# Designing a minibinder against a MarR family regulator

The target is a MarR family transcriptional regulator from Pseudomonadota.

Target sequence: MTRAQWAILIWLERQPGISQKELSEILEVEPITVARLIDRLEARGMVERRPDPRDRRIWRLHLLPPARDVLLEIDDHRADMTRIVTEGIDENSIEIMTEALMRMKATLTQEAHTSRRGPDPIVTETREAV

Starting binder: SLEEEARALIERQAAEGERVAEEAGRRLGPEAREKFREFFRLVKRKLEELVEEAGPRVSDMQVFMIDRYYKDLYAEARRYIRRNS

A model of the two together, with the target as the first chain:
Amino acid sequence: MTRAQWAILIWLERQPGISQKELSEILEVEPITVARLIDRLEARGMVERRPDPRDRRIWRLHLLPPARDVLLEIDDHRADMTRIVTEGIDENSIEIMTEALMRMKATLTQEAHTSRRGPDPIVTETREAV
Amino acid sequence: SLEEEARALIERQAAEGERVAEEAGRRLGPEAREKFREFFRLVKRKLEELVEEAGPRVSDMQVFMIDRYYKDLYAEARRYIRRNS
């Protein structure tokens, strides 16, 4: 599985039902490139395309159950990195960033399914059921 | 090699950290700049140690996750700067 495919799985976890067009705009890649990546993910049983009920020209993207194992592995790596970086940090030297580190730690365990990440601005979504 | 790629990635992302620290300086003052610089130097050192420990065992997932970690970190840092300026 490629880095581009992992990035797509992360986005689909955060925004189930995002369109292929919206995804290509967020990733800043050509629509044909996204379509090819989605074809590969669909062939692996990780993602499915569903037509938008209001506009059947729009393909909405959804994760399938096999993607959960990959996303759990990604979350484990994310948690490990946060643990490594926070270990032995001098609180006096990084007081400004203490809140940011605690938010990143919480995100890796709780918010990975509910918020956008990456080069784009952070968008606070309505939370999933707790 | 993936190890060389990870080291190059850390250097490129450290340069972005300097730009974020300068933004903190402009918006929040020179104390904030120095605190962000100190923190980003610590992050760089810890990630370099991670790569060194893994050595030839650096995986493609680890390279991906180092990049994601930096991007998330800088997004949170810029959010903090906006909220406090």

All structures and binding effects described here are computed predictions rather than measurements.

## M65Y/Y80F

Does M65Y/Y80F improve complementarity with the target?

Prediction: No, binding worsens greatly.

In the starting binder, M65 on helix 3 nestles among target I74, H77, R78 and M81, while Y80 touches target I96. The mutant has no reliable modelled placement. A rigid tyrosine may not fit where flexible methionine does, but either substitution could be responsible.

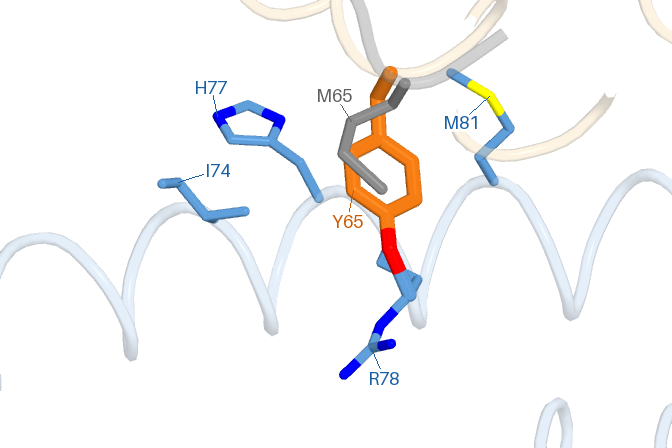
M65Y beside target I74, H77, R78 and M81, with the old side chain gray, the new one orange and target residues blue. Dashes in these pictures mark polar contacts in a single prediction; the text counts only contacts that most of the models share.

## L47E

Real talk, is L47E bad news for binding?

Prediction: Yes, binding suffers.

L47, on binder helix 2, rests against target V85. Glutamate meets target M81 instead, the binder shifts, and its K46 loses a hydrogen bond to the backbone of target E87. This nonpolar surface probably accommodates a charge poorly.

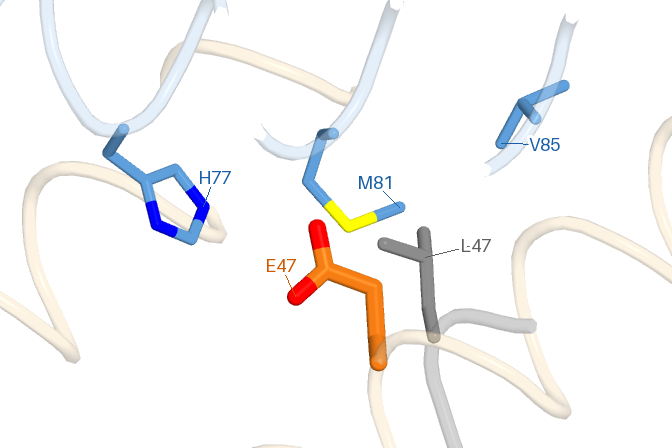
L47E near target H77, M81 and V85.

## F64Q/E76L

Does F64Q/E76L make this a better binder?

Prediction: No, a much worse one.

On binder helix 3, F64 covers target R3, W6, A7 and I10, while E76 touches target A100 and forms a salt bridge with R103. The mutant finds no dependable pose. Losing the aromatic ring, the charge pair or both could explain this.

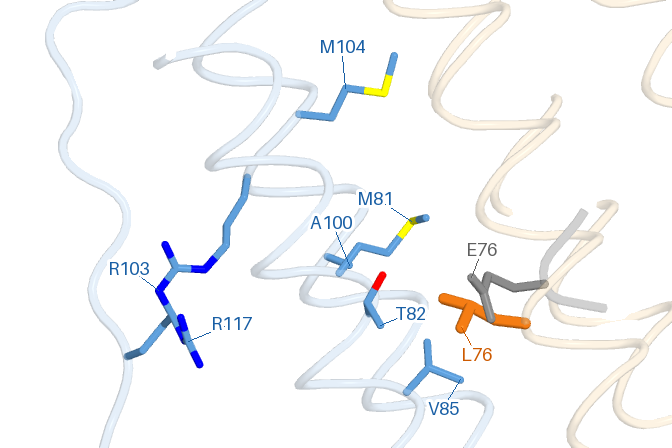
E76L near target A100, R103 and M104.

## K35I/Q62K

How does K35I/Q62K fare against the parent sequence, the best design so far?

Prediction: It fares about equally.

Binder position 35, on helix 2, trades target I96 for A100 and L101, while position 62, on helix 3, stays marginal. As the pose moves, binder F36 leaves target I96 and M97. New nonpolar contacts may simply offset the lost ones. The parent sequence stays.

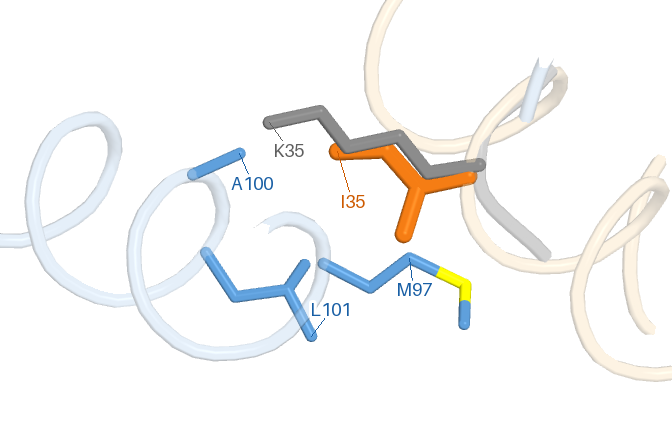
K35I near target M97, A100 and L101, with the old binder laid onto the new pose.

## K46F/Y69L

What is the verdict on K46F/Y69L: tighter, looser or the same binding?

Prediction: Looser.

On binder helix 2, F46 lies against target I84, V85 and G88, but lacks lysine's hydrogen bond to the E87 backbone. On helix 3, the smaller L69 keeps target M81 and V85 but gives up T82 and M104. The pose shifts, and either loss could matter.

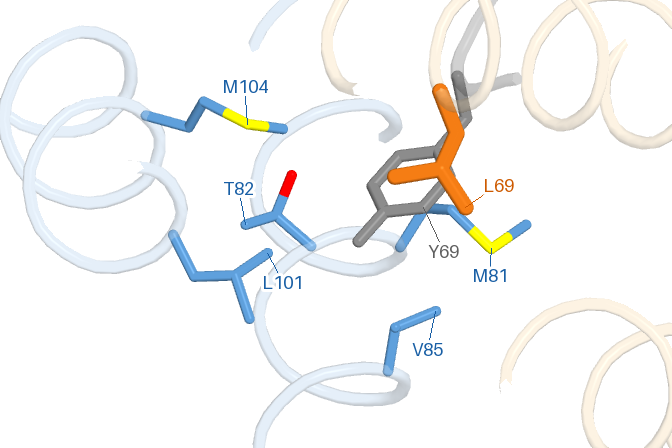
Y69L near target M81, T82, V85 and M104.

## A75F

Does A75F give a better fit at the interface?

Prediction: No, binding is essentially unchanged.

A75, on binder helix 3, has no consistent partner. Phenylalanine reaches G118 in a target loop, while binder L47 loses target V85. A glycine offers the ring little surface, which may limit the benefit. The substitution is not kept here.

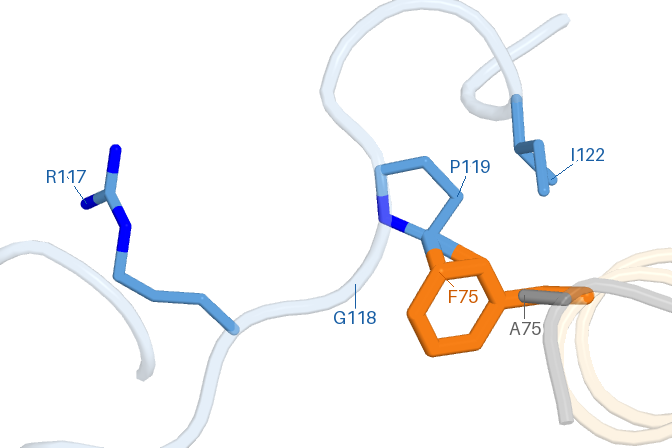
A75F near target R117, G118, P119 and I122.

## R79Q

Is R79Q bad news for binding?

Prediction: No, it is neutral news.

R79, on binder helix 3, sits near the like-charged target R103. Glutamine replaces that pairing with a hydrogen bond, but binder L50 and D60 lose packing against target M81 and R3, respectively. The local gain may be cancelled elsewhere, and R79 stays.

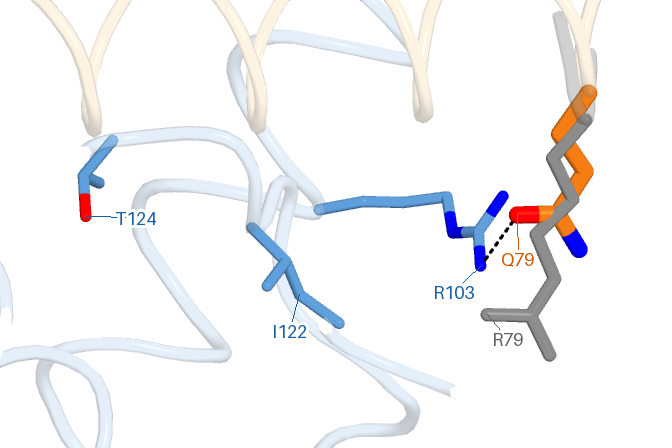
R79Q near target R103, I122 and T124.

## A32E/A75F

Is the A32E/A75F mutant a better binder?

Prediction: Yes, it is.

On binder helix 2, A32 only grazes target I96, whereas the longer glutamate lies against it. F75, in place of an alanine with no partner, meets target P119. Since A75F alone is neutral, the gain seems to need A32E, by itself or in combination. This mutant becomes the parent sequence.

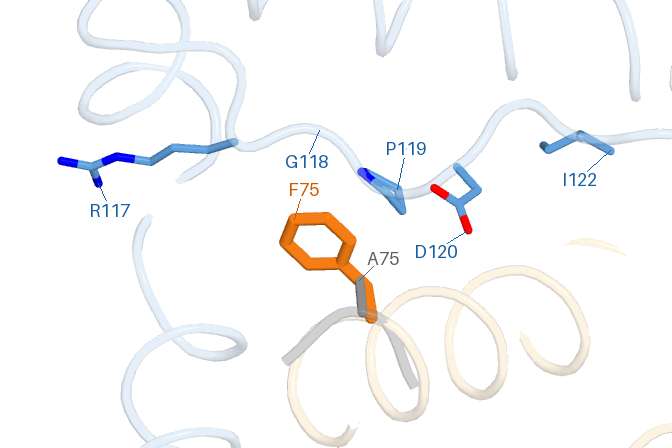
A75F near target R117, G118, P119 and I122.

## L73F

How does L73F compare with the parent sequence?

Prediction: It fares much worse.

L73, on binder helix 3, fits against target M97 and M104. Phenylalanine keeps M97 but exchanges M104 for L101, and binder M65 loses target I74. Both side chains are hydrophobic, so the ring's size or shape is the likely problem.

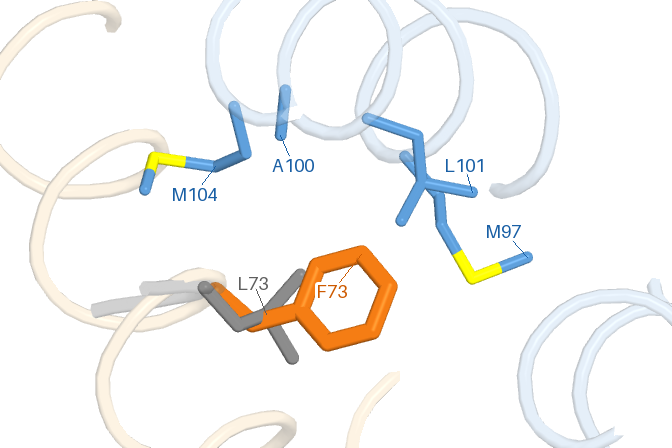
L73F among target M97, A100, L101 and M104.

## L47A/K71R

Is binding tighter, looser or the same with L47A/K71R?

Prediction: Much looser.

Binder position 47 only brushes target M81, before and after. On helix 3, K71 hardly reaches target I122, whereas arginine lies against it and forms a salt bridge with E125. Meanwhile, binder L50 and M65 lose target M81. That central packing may outweigh the new charge pair, though neither substitution is isolated.

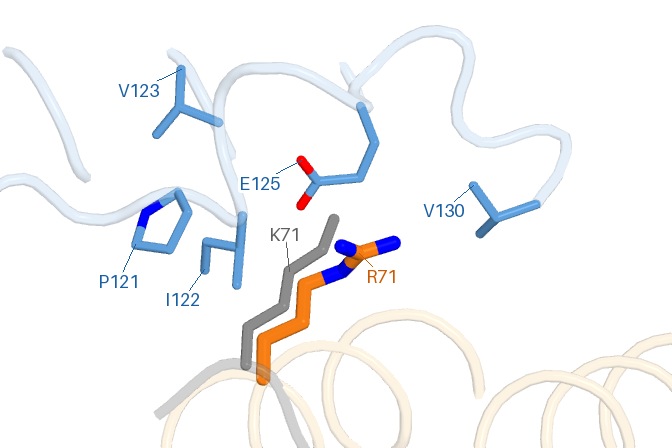
K71R near target P121, I122, V123 and E125.

## M61R/R83K

Does M61R/R83K make the two surfaces more complementary?

Prediction: No, binding worsens sharply.

M61, on binder helix 3, sits among target W6, E73, I74 and H77, while binder R83 has no lasting contact in the parent sequence. The mutant cannot be placed with confidence. A charge in the partly hydrophobic pocket is the likelier cause, but R83K is not ruled out.

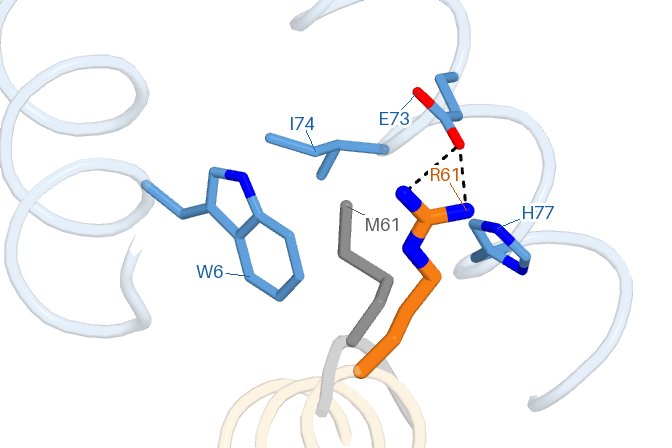
M61R among target W6, E73, I74 and H77.

## R68E

Frankly, does R68E spell trouble for binding?

Prediction: No, good news: binding rises.

R68, on binder helix 3, touches target I10 and I122 but lies close to the positive R14. Glutamate makes no consistent contact in this model, while binder Y69 gains a hydrogen bond to target T82. Relief of charge repulsion plausibly explains the improvement. R68E joins the parent sequence.

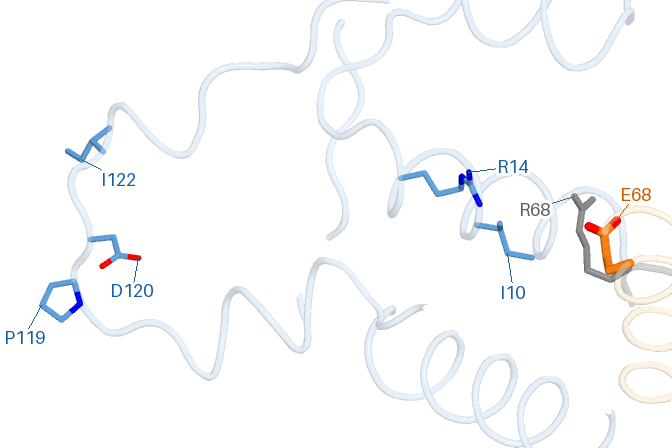
R68E near target I10, R14 and I122.

## M61F/Q62E

Does M61F/Q62E improve this binder?

Prediction: Yes, it does.

Binder F61 keeps methionine's partners, target W6, E73, I74 and H77, and its ring may suit these partly aromatic surroundings. Next door, E62 forms a hydrogen bond to target H77, which glutamine merely touches. Binder D72 also gains a salt bridge with target R14. The credit cannot be divided, and both substitutions are carried forward.

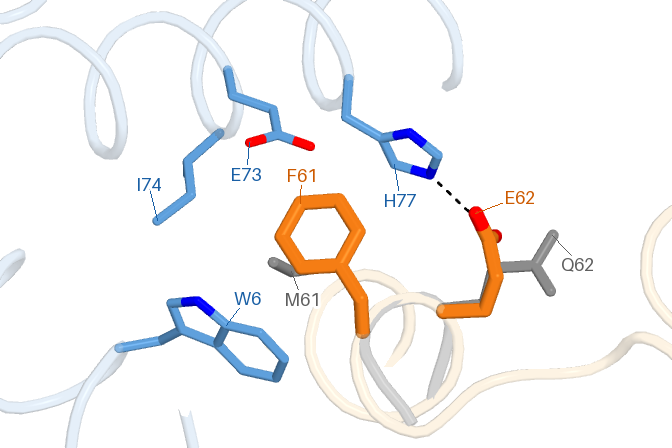
M61F/Q62E near target W6, E73, I74 and H77, with the old binder laid onto the new pose.

## F36L/M65Y

How does F36L/M65Y fare relative to the parent sequence?

Prediction: It fares far worse.

In the parent sequence, F36 on helix 2 covers target I96 and M97, and M65 still sits among target I74, H77, R78 and M81. No credible pose emerges for the mutant. This echoes M65Y/Y80F and casts suspicion on tyrosine at 65, although shrinking F36 may also contribute.

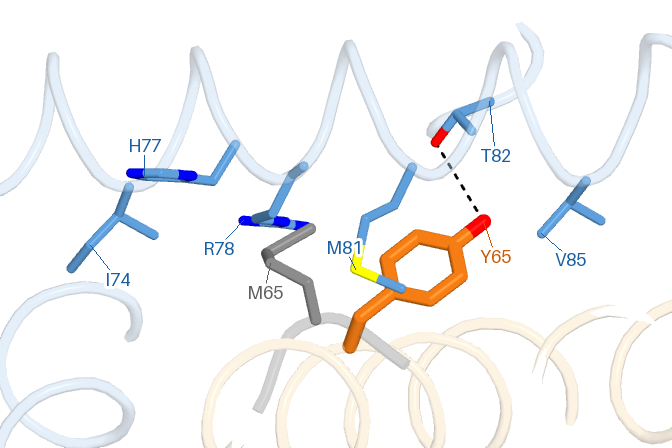
M65Y among target I74, H77, R78 and M81.

## L2A

Your verdict on L2A: tighter, looser or the same?

Prediction: Looser.

L2, at the start of binder helix 1, only skims target R3, and alanine has no regular partner. Farther away, binder E38 loses its hydrogen bond to target S93, and binder Y69 leaves target R78. The small local change does not explain the result.

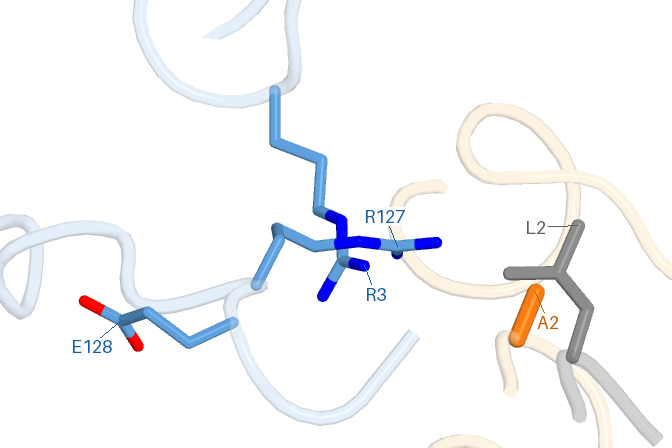
L2A near target R3, R127 and E128.

## K35M/K71V

Does K35M/K71V improve the match with the target?

Prediction: No, binding worsens greatly.

Binder position 35 moves from target I96 to E99, A100 and R103, and V71 loses lysine's contact with target R117. The binder repositions, taking F36 off target I96 and M97. A similar displacement is tolerated in K35I/Q62K, so it may not account for the whole decline.

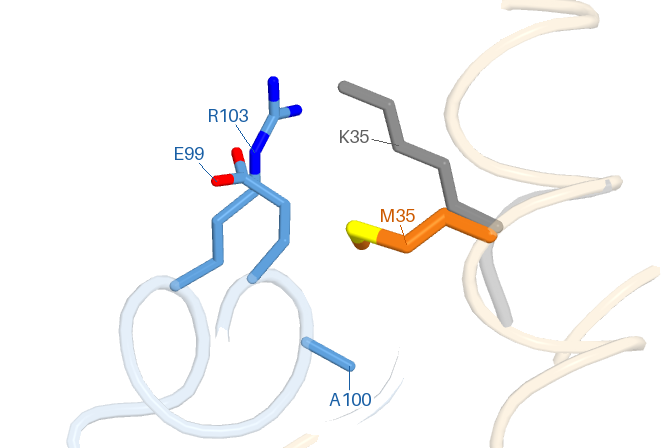
K35M near target E99, A100 and R103, with the old binder laid onto the new pose.

## E5R

Honestly, is E5R bad news for binding?

Prediction: Yes, binding suffers.

E5, on binder helix 1, forms a salt bridge with target R3. Arginine puts a positive charge beside R3 instead, probably turning attraction into repulsion. Binder E38 also loses its hydrogen bond to target S93.

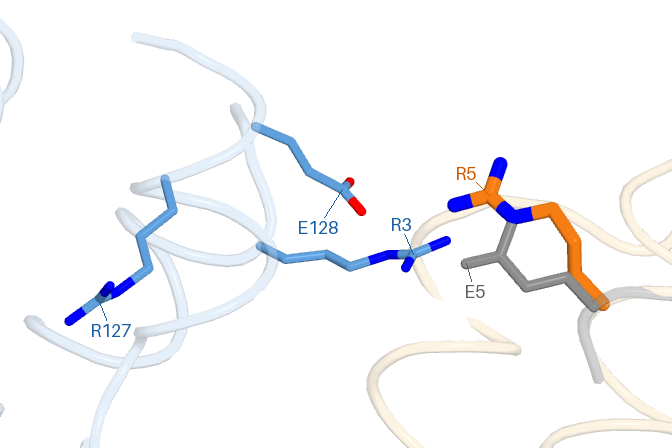
E5R near target R3, R127 and E128.

## F36Y/F39P

Does F36Y/F39P make for a better binder?

Prediction: No, a far worse one.

On binder helix 2, F36 covers target I96 and M97, and F39 covers target I94, M97 and L101. Y36 holds no consistent contact, and P39 keeps only M97. Proline may distort the helix, and tyrosine's hydroxyl may suit this greasy patch poorly, but their effects are not separated.

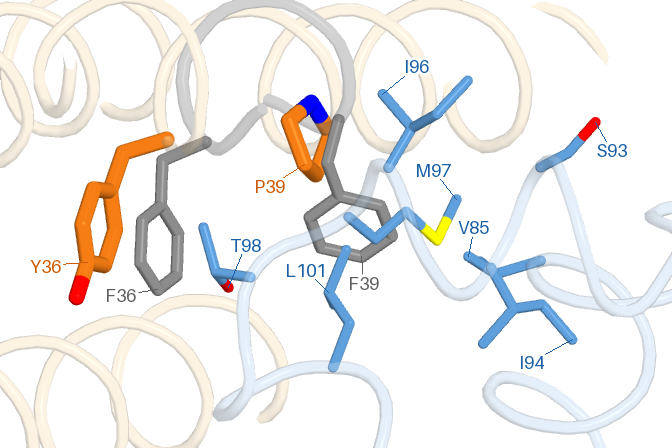
F36Y/F39P near target I94, I96, M97 and L101.

## The final design

The best design overall carries A32E/M61F/Q62E/R68E/A75F and is predicted to bind far better than the starting binder. In its confidently modelled complex, binder E68 touches target I10 and forms a salt bridge with R117, while binder F75 rests on target R116 and R117.

Final binder: SLEEEARALIERQAAEGERVAEEAGRRLGPEEREKFREFFRLVKRKLEELVEEAGPRVSDFEVFMIDEYYKDLYFEARRYIRRNS

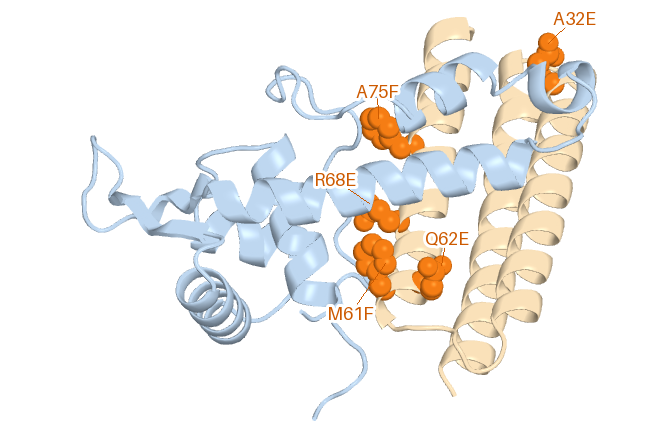
The whole final complex, with the target pale blue, the binder pale orange and side chains that differ from the start as orange spheres.

## What this target wants from a binder

The predictions favor a largely hydrophobic face on binder helices 2 and 3. Phenylalanines at 36 and 39 cover the target's I94, I96, M97 and L101 patch, and those at 61 and 64 flank target W6. Methionine at 65 and tyrosine at 69 meet the target helix bearing R78 and M81, and leucine at 73 fits against target M104. Much of this evidence comes from paired substitutions, so individual contributions remain uncertain.

Around that face, the predictions favor acidic residues near the target's arginines: binder E5 and D60 at R3, E68 near R14 and R117, D72 at R14, R78 and R117, and E76 at R103. Binder K46 and E62 add hydrogen bonds. E32 and F75 help as a pair, and L2 is worth keeping for reasons that remain unclear.

The predictions argue against arginine at binder positions 5 and 68, glutamate at 47 and phenylalanine at 73. Less directly, they discourage tyrosine at 65, arginine at 61 and proline at 39. A new contact at the edge is no guarantee of better predicted binding, especially when central packing is lost.